The starting design was a 122-residue nanobody directed at ribonuclease T from Gammaproteobacteria. All structures and binding outcomes described here were computed, and none was measured in an experiment. Residues are numbered sequentially along each chain, not by an antibody scheme.

Target sequence: MKDTDSQTPPDTATTPSIAERFRGFLPVVVDVETAGFNAQTDALLEIACIPILMDEQGKLYQGKALGAHIEPFAGANLEASALKFTGINPNSPMRKAISEDEKTALRRIFKALKAIKKEHGCRQCILVGHNAHFDLGFLNAAIARTNSKNHSPFHAFSVLDTATLAALSFGHTVLARTCVMAGIEFNNDNAHSALYDTQKTAELFCKICNETPMLNKSAQTDDLSKNNED

Starting design: EVQLQASGGGLVQAGGSLRLSCAASGSSGYDITWAWYRQSPGKERELVAKSTADGGTYADSVKGRFTISNDAAKNTVDLQMNSLKPEDTAVYYCNAVLYGLRGNIFIIFQVWGQGTQVTVSS

In silico complex, binder last:
């Protein structure tokens, strides 16, 4: 009788969880590649997402990467300078062969993120990005175009911005510079690829969070299910 | 190494049905999107069905007769082919587009199955 909960996982009441770390938010690092700066008119061309998880020691680590090459939406503007900057040719037969329409890509990614969110006890995702409102803007525009609001696990306007965290931690905001200052390998030949930048942003986010103690440790133990009006 | 193994082809009479299946191995850690292509002698390979948020998109010649479906837990895709016609005779290829990390670098790439012959007799 001493082991009455033998079918229960080991007691995790003292083990930190990602749900407790950010008040029920699952952080998801997002980077996009676009055909311009205007989220309403310019094509979304690539998206990459990396959910951030927590180990038994309370350290943040990267989860499974998700992403897509995205077919420009009907009528989308394609700024030539943006295409040159990214090196993306949306009309290339090779790219078309591996691309998805916005709705299919978003619904697949959101379904996977909702499963991860649920598995880890989170109630919502929060976008993490470097200059994060750029990525959120394009994501929200694509959600609107595809009628995917009820499918999205993301908070509509809240973000965690690694540029701000980098400024606090290192006094600099440029992703490449702050990665190097954090001891994170950064190959400039790969810079400005959405896929590479997403992974490096995720490394930076995890490193800063893991090496920076919270100023109020009681916030780390708050449970969203605890209604403190007992 | 990711590999696709297709099965289920063969000879069938016009009006009959076949179900093709394709399974991915070595794909742990990758997200997969699925399609089926076919190639008749003397013709270019053509898209038959592509898995989408709304179930699938289909070539006009197969709409209402073919259905694509996939099982994410098993990393498989199927193509149910009904009301088969002699014009459906071709080698059928499953196609996977994989997204994920190799080391700390994201990659997107295609993998093709080796093809399975479907022959529809009059």
């Amino acid at each position: 009788m001493k082991d009455t909960d033998s079918q229960t996982p080991p007691d995790t009441a003292t083990t930190p969880s990602i749900a407790e770390r950010f008040r029920g938010f699952l952080p998801v690092v997002v980077d996009v590649e676009t055909a311009g700066f205007n989220a309403q008119t310019d094509a979304l061309l690539e998206i990459a997402c990396i959910p951030i998880l927590m180990d038994e020691q309370g350290k943040l680590y990267q989860g499974k990467a998700l992403g897509a090459h995205i077919e420009p939406f009907a009528g989308a503007n394609l700024e030539a300078s943006a295409l040159k900057f990214t090196g993306i040719n949306p009309n290339s037969p090779m790219r078309k062969a591996i691309s998805e329409d916005e709705k299919t890509a978003l619904r697949r990614i959101f379904k996977a993120l909702k499963a991860i969110k649920k598995e880890h006890g989170c109630r919502q995702c929060i976008l993490v990005g470097h200059n994060a409102h750029f990525d959120l803007g394009f994501l929200n525009a694509a959600i609107a175009r595809t009628n995917s609001k009820n499918h999205s696990p993301f908070h509509a306007f809240s973000v965690l911005d690694t540029a701000t965290l980098a400024a606090l931690s290192f006094g600099h905001t440029v992703l490449a510079r702050t990665c190097v200052m954090a001891g994170i390998e950064f190959n400039n030949d790969n810079a400005h690829s959405a896929l590479y930048d997403t992974q490096k942003t995720a490394e930076l986010f995890c490193k800063i969070c893991n090496e920076t103690p919270m100023l109020n440790k009681s916030a780390q133990t708050d449970d969203l299910s605890k209604n403190n009006e007992d | 190494e990711v590999q696709l193994q297709a099965s289920g082809g063969g000879l069938v009479q016009a009006g009959g049905s076949l179900r093709l299946s394709c399974a991915a191995s070595g794909s742990s850690g990758y997200d997969i999107t699925w399609a089926w292509y076919r190639q008749s002698p003397g013709k270019e390979r053509e898209l038959v069905a592509k898995s989408t948020a709304d179930g699938g998109t289909y070539a006009d010649s197969v709409k209402g007769r073919f259905t694509i479906s996939n099982d994410a837990a098993k990393n498989t895709v199927d193509l149910q082919m009904n009301s088969l016609k002699p014009e459906d005779t071709a080698v059928y290829y499953c196609n996977a587009v994989l997204y994920g990390l190799r080391g700390n670098i994201f990659i997107i790439f295609q993998v093709w199955g080796q093809g399975t012959q479907v022959t529809v007799s009059s």

The nanobody sat with CDR1 and CDR2 against a positively charged target helix. Its Asp31 and Thr33 lay on the target's Arg108, with Asp31 forming a salt bridge. Binder Thr52 and Ala53 rested on target Thr104, and binder Asp54 paired with target Lys103. Away from that helix, binder Lys50 made a salt bridge to target Glu71 and a hydrogen bond to the backbone of target Ser99.

CDR3 supplied mostly nonpolar contacts. Its Val97 and Gln110 met the target's Ile98, while its Tyr99, Leu101, Phe106 and Ile108 spread across the target's Ala65, Gly67, Ala68, His69 and Leu195.

## Variant 1: Asn104Tyr

When introduced into this binder, Asn104Tyr severely impaired predicted binding. The original asparagine in CDR3 only grazed the target's Gln199, and with tyrosine the complex could not be modelled with confidence. So light a contact does not explain the loss, though the ring may have been too bulky for this part of the loop. The starting sequence remained the working design.

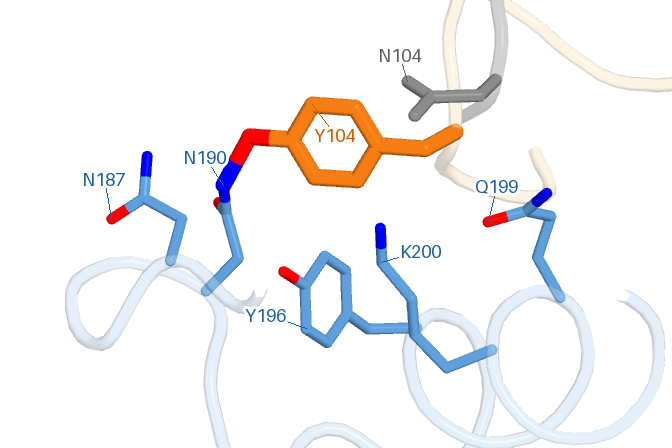
Asn104Tyr near target Tyr196, Gln199 and Lys200, with the old side chain in gray, the new one in orange and target residues in blue. Throughout, dashed lines are the polar contacts of just the one model drawn; the text counts only contacts that most of the models share.

## Variant 2: Thr33Gln

The outcome of Thr33Gln was a large loss of predicted binding. The threonine in CDR1 had rested against target Arg108, whereas the glutamine variant had no reliable placement on the target. A longer side chain probably did not fit there, and the change was dropped.

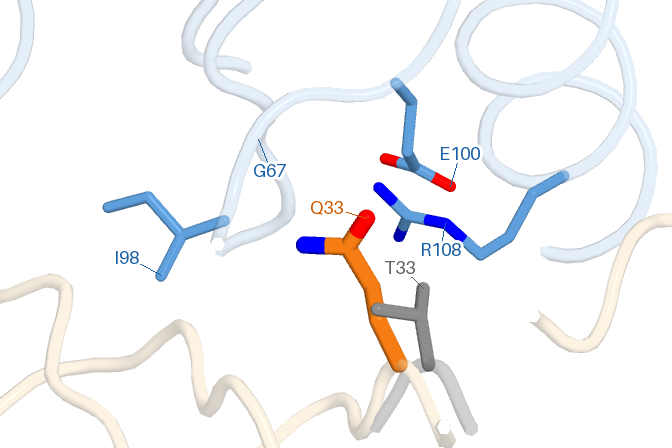
Thr33Gln with target Ile98, Glu100 and Arg108.

## Variant 3: Tyr99Arg/Ile107Val

With Tyr99Arg/Ile107Val, both in CDR3, predicted binding went up. The tyrosine had lain on target Gly67 and Ala68. The arginine instead lay along target Glu100, formed a salt bridge with it and hydrogen-bonded to the backbone of target Ile98, although it also came near the like charge of target Arg108. The isoleucine had only brushed target Leu195, and the valine made no lasting contact.

The arginine's polar contacts are the likelier source of the gain, but the changes were not tried separately. Both entered the working design.

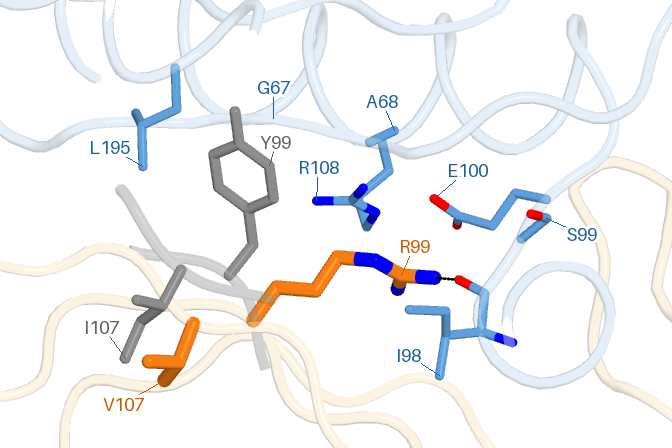
Tyr99Arg/Ile107Val with target Gly67, Ala68, Ile98, Glu100, Arg108 and Leu195.

## Variant 4: Gly29Phe/Val97Thr

Introducing Gly29Phe/Val97Thr greatly weakened predicted binding. In CDR1, the glycine had been at the fringe of target Lys64, and the phenylalanine found no steady partner. In CDR3, threonine sat on target Ile98 as valine had, and binder Gln110 gained a hydrogen bond to the backbone of target Ala97.

These contacts do not account for the loss. Replacing glycine may have strained CDR1, or a hydroxyl may have suited the nonpolar Ile98 poorly. Neither change was kept.

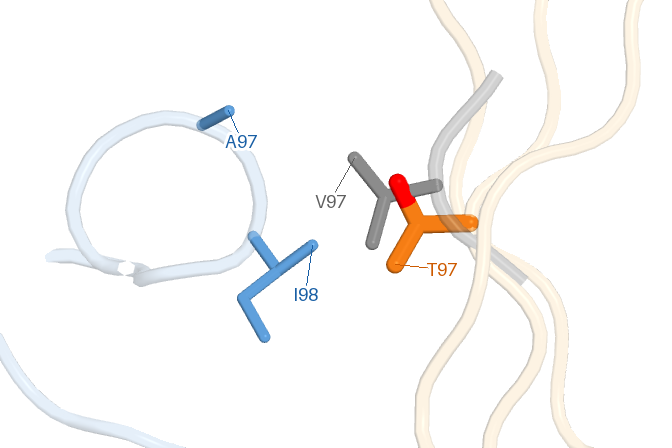
Val97Thr with target Ala97 and Ile98.

## Variant 5: Thr33Ser

The result of Thr33Ser was a gain in predicted binding. In the working design, this CDR1 threonine now made only glancing contact with target Glu100 and Arg108. Serine formed a hydrogen bond to Glu100, the same carboxylate used by binder Arg99. Losing the methyl group probably let the hydroxyl turn toward it, and the poor showing of glutamine also suggests that space was tight. Ser33 was carried forward.

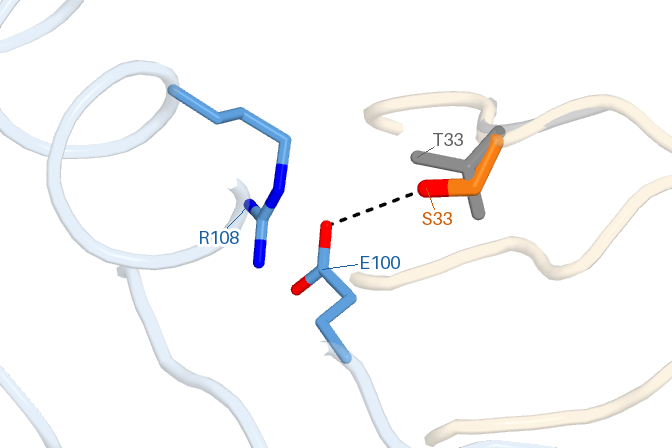
Thr33Ser with target Glu100 and Arg108.

## Variant 6: Lys50Asp

Predicted binding fell sharply with Lys50Asp. The CDR2 lysine had reached target Glu71 and the backbone of target Ser99, while the shorter, oppositely charged aspartate held on to nothing. Elsewhere, binder Ser33 lost its bond to target Glu100, and binder Ala53 moved from target Lys103 to Lys111. A new salt bridge between binder Asp54 and target Arg107 did not compensate. The site appeared to need a long, positive side chain, and Lys50 stayed.

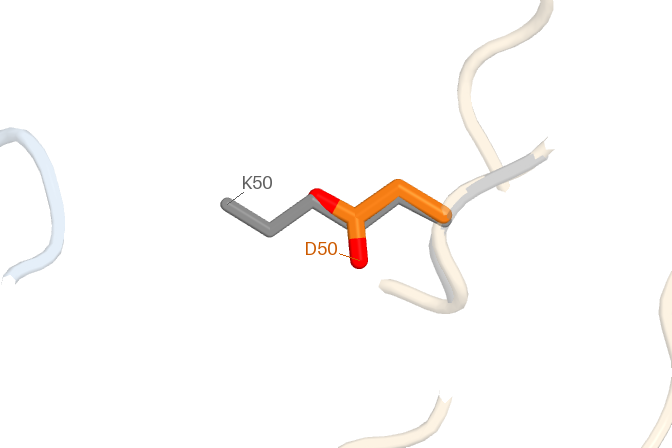
Lys50Asp, with the old binder laid onto the new pose and no target residue close enough to be drawn.

## Variant 7: Asp31Ile

Placed in the working design, Asp31Ile badly impaired predicted binding. By this stage the CDR1 aspartate formed salt bridges with target Lys64 as well as Arg108. With isoleucine, no trustworthy binding arrangement emerged. A hydrocarbon side chain offers these charged groups no polar partner, which probably explains the loss. The change was discarded.

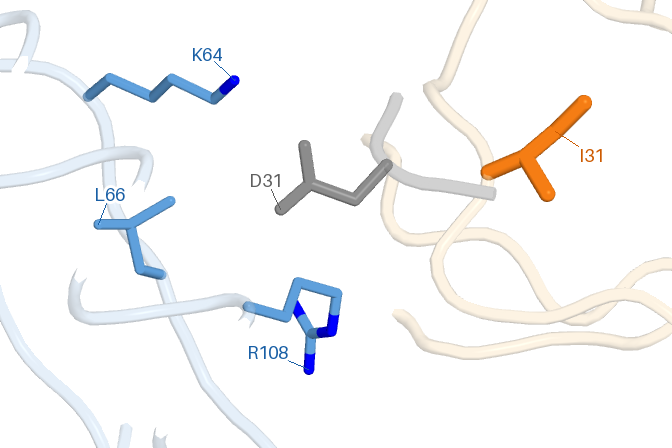
Asp31Ile with target Lys64, Leu66 and Arg108, the variant laid onto the earlier design's pose.

## Variant 8: Asp31Gln

The outcome of Asp31Gln was no real change in predicted binding. Glutamine gave up the salt bridges to target Lys64 and Arg108, but lay against Arg108 and hydrogen-bonded to it. Binder Asp54 gained a salt bridge to target Arg107, while binder Ser33 and Lys50 lost their polar contacts.

Set beside isoleucine, this suggests that position 31 needed polarity more than a full charge, although the other rearrangements blur the comparison. The working design kept Asp31.

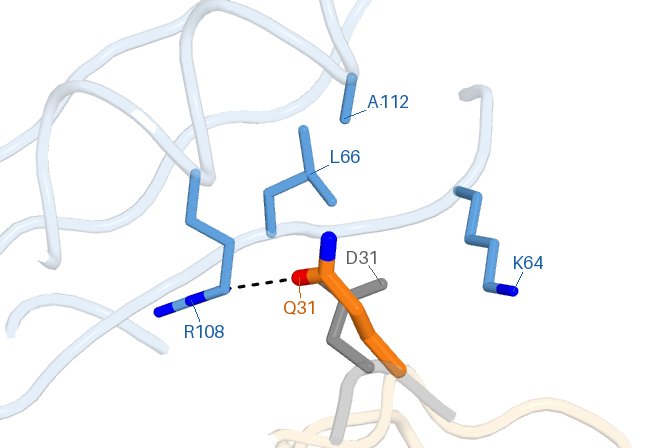
Asp31Gln with target Lys64, Leu66, Arg108 and Ala112.

## Variant 9: Asp31Leu/Phe106Ile

With Asp31Leu/Phe106Ile, predicted binding dropped steeply. The variant removed the aspartate's charge pairing in CDR1 along with a CDR3 ring that had covered target Ala65, Leu66, Gly67 and Leu195. Its position on the target was too uncertain to interpret. Leucine may have failed as isoleucine did at position 31, so the cost of losing the ring cannot be judged. Both changes were left behind.

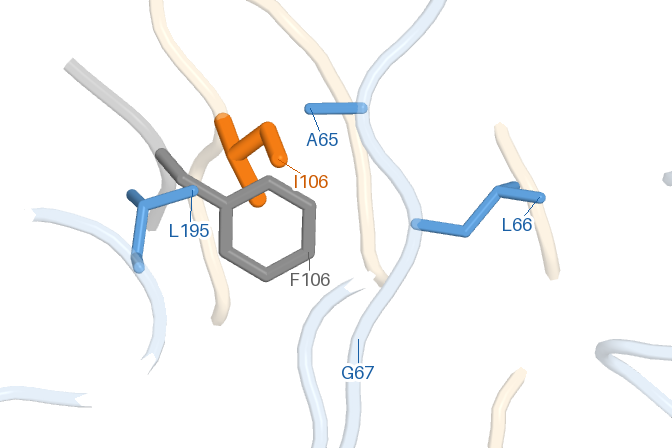
Phe106Ile with target Ala65, Leu66, Gly67 and Leu195, the variant laid onto the earlier design's pose.

## Variant 10: Ser33Gly

When introduced into this binder, Ser33Gly impaired predicted binding. Glycine could not replace the serine's hydrogen bond to target Glu100, and the nanobody shifted. Binder Lys50 let go of target Glu71 and Ser99, while binder Asp54 picked up target Arg107. Small size alone was evidently not enough, and the hydroxyl probably helped hold CDR1 in place. Ser33 was retained.

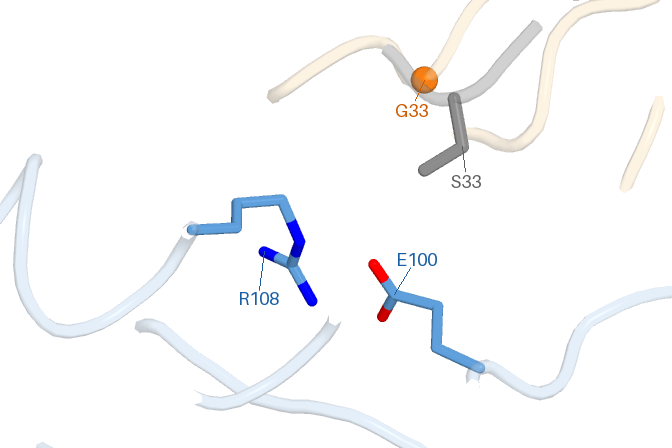
Ser33Gly with target Glu100 and Arg108.

## Variant 11: Ile108Phe

The result of Ile108Phe was a loss of predicted binding. The CDR3 isoleucine had spanned target His69 and Ile98. Phenylalanine lay along the target's Gly67, Ala68 and His69 but no longer touched Ile98. Covering the strand was apparently a poor trade for nonpolar contact with Ile98, and the change was not adopted.

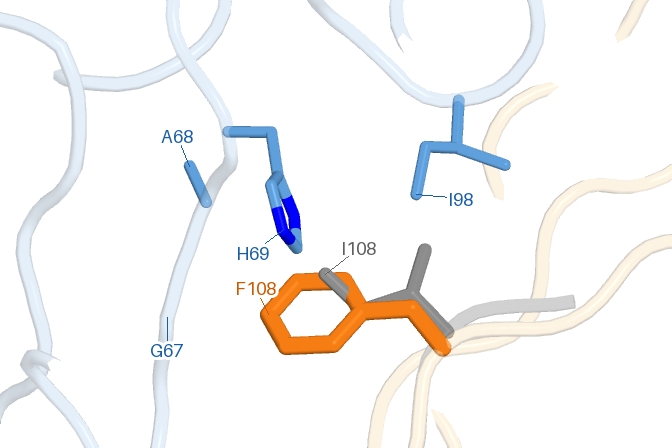
Ile108Phe with target Gly67, Ala68, His69 and Ile98.

## Variant 12: Leu101Tyr

Predicted binding rose with Leu101Tyr. The CDR3 leucine had touched only Ala65, in a target loop. Tyrosine kept that contact, extended onto target Lys64 and hydrogen-bonded to the Ala65 backbone. A ring that can lie along a lysine while also offering a polar group plausibly suited this loop better.

The gain came even though binder Asp31 lost its salt bridge to Lys64 and binder Asn104 lost a backbone hydrogen bond to target Gln199. Tyr101 joined the working design.

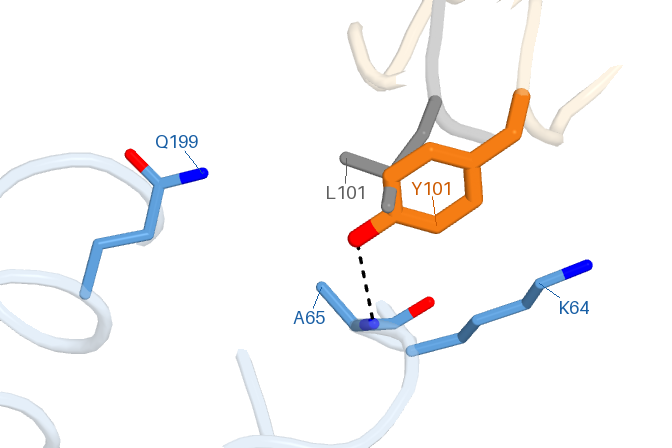
Leu101Tyr with target Lys64, Ala65 and Gln199.

## Variant 13: Lys50Leu

Introducing Lys50Leu strongly impaired predicted binding. Leucine lacks the amino group with which this CDR2 lysine engaged target Glu71 and the Ser99 backbone, and no dependable model of the complex was obtained. Since a neutral side chain fared badly just as aspartate had, the earlier loss was probably more than charge repulsion. Lys50 was kept.

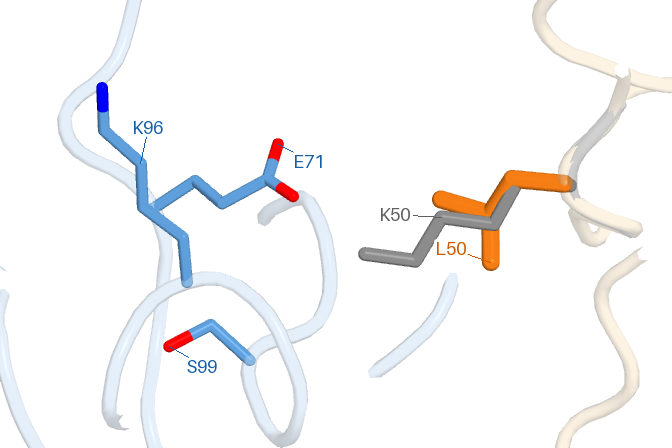
Lys50Leu with target Glu71, Lys96 and Ser99, the variant laid onto the earlier design's pose.

## Variant 14: Phe106Leu/Ile108Ala

The outcome of Phe106Leu/Ile108Ala was a large loss of predicted binding. The phenylalanine had covered target Ala65 and Leu195, but leucine sat on target Gly67, Ala68 and His69 instead. Alanine still touched target Ile98, though with far less side chain than isoleucine. Binder Tyr101 slid from target Lys64 toward Leu66 and Gly67, and binder Gln110 came off Ile98.

Shrinking both residues seems to have unseated CDR3, although the loss cannot be assigned to either alone. Neither was carried forward.

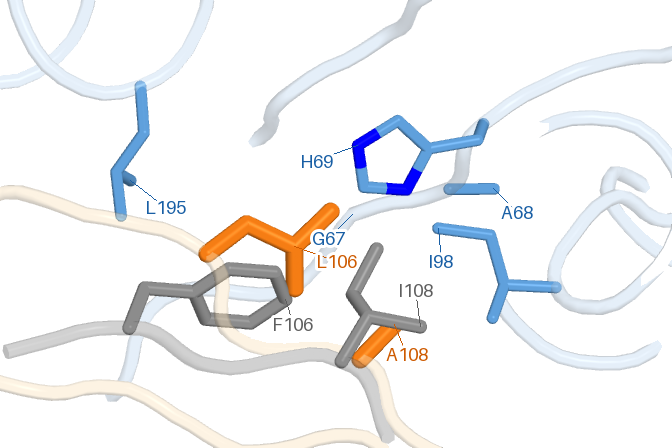
Phe106Leu/Ile108Ala with target Gly67, Ala68, His69, Ile98 and Leu195, the old binder laid onto the new pose.

## Variant 15: Asp54Lys

With Asp54Lys, predicted binding went down sharply. The CDR2 aspartate had nestled against target Lys103 in a salt bridge, whereas the lysine hardly reached it. Reversing the charge removed that attraction and probably added repulsion from an already positive helix. Asp54 stayed.

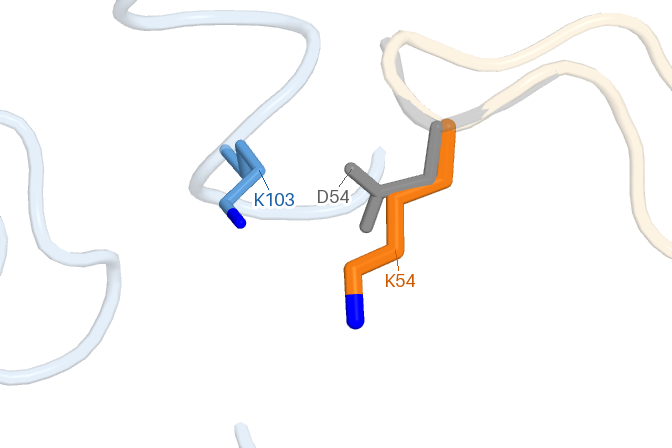
Asp54Lys with target Lys103.

## Variant 16: Thr52Ile

Placed in the working design, Thr52Ile weakened predicted binding. The CDR2 threonine had by now only light contact with target Asp101 and Thr104, and isoleucine merely skimmed Thr104. The nanobody nevertheless moved. Its Ala53 and Asp54 gained contacts with target Arg107, and its Lys50 lost target Glu71 and Ser99. The larger, nonpolar side chain may have nudged CDR2 along the helix, and the change was dropped.

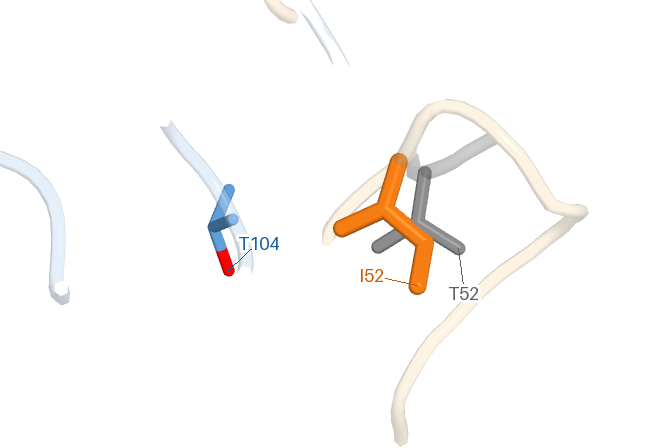
Thr52Ile with target Thr104, the old binder laid onto the new pose.

## Variant 17: Val97Gly

The result of Val97Gly was a severe loss of predicted binding. The valine had rested on target Ile98, and without its side chain the nanobody could not be placed convincingly. Glycine probably both removed nonpolar contact and loosened the base of CDR3. Val97 was retained.

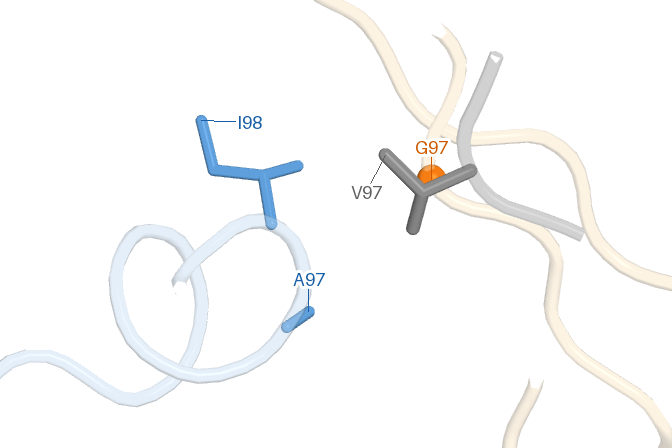
Val97Gly with target Ala97 and Ile98.

## The final design

The best design overall came from variant 12 and carried Thr33Ser/Tyr99Arg/Leu101Tyr/Ile107Val. Its predicted binding was far better than that of the starting design, and its interface was modelled with confidence.

Final design: EVQLQASGGGLVQAGGSLRLSCAASGSSGYDISWAWYRQSPGKERELVAKSTADGGTYADSVKGRFTISNDAAKNTVDLQMNSLKPEDTAVYYCNAVLRGYRGNIFVIFQVWGQGTQVTVSS

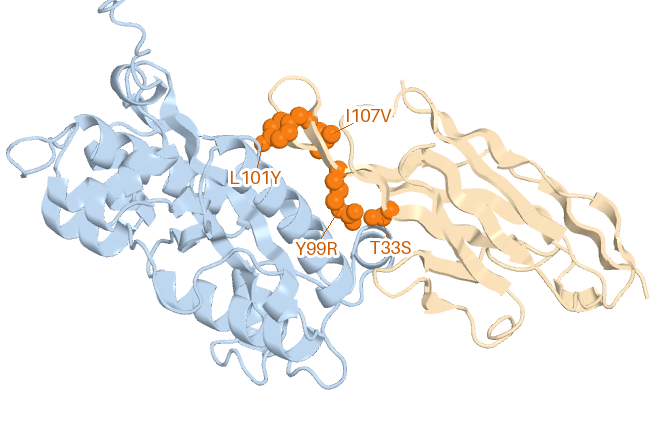
The whole final complex, with the target in pale blue, the binder in pale orange and the side chains that differ from the start as orange spheres.

## What this target wants from a binder

The predictions favored matching the target's charges locally. On the binder, that meant lysine at position 50 for target Glu71 and aspartate at 54 for target Lys103. Position 31 needed a polar partner for target Arg108, either aspartate or glutamine. Near target Glu100, the predictions favored arginine at binder position 99, tested only together with Val107, and serine at 33, although the serine's hydrogen bond was not among the final model's main contacts.

In CDR3, they favored keeping the aliphatic Val97 and Ile108 on target Ile98, and placing tyrosine at 101 against target Lys64 and Ala65. Phe106 over target Ala65 and Leu195 also appeared worth keeping, though it was never changed alone.

The changes to avoid, by these predictions, were charge reversals at binder positions 50 and 54, nonpolar replacements at 31, 50 and 52, glycine at 33 or 97, and the bulkier Gln33, Tyr104 and Phe108. New contacts alone were a poor guide, since several variants gained some while losing established ones and were predicted to bind less well.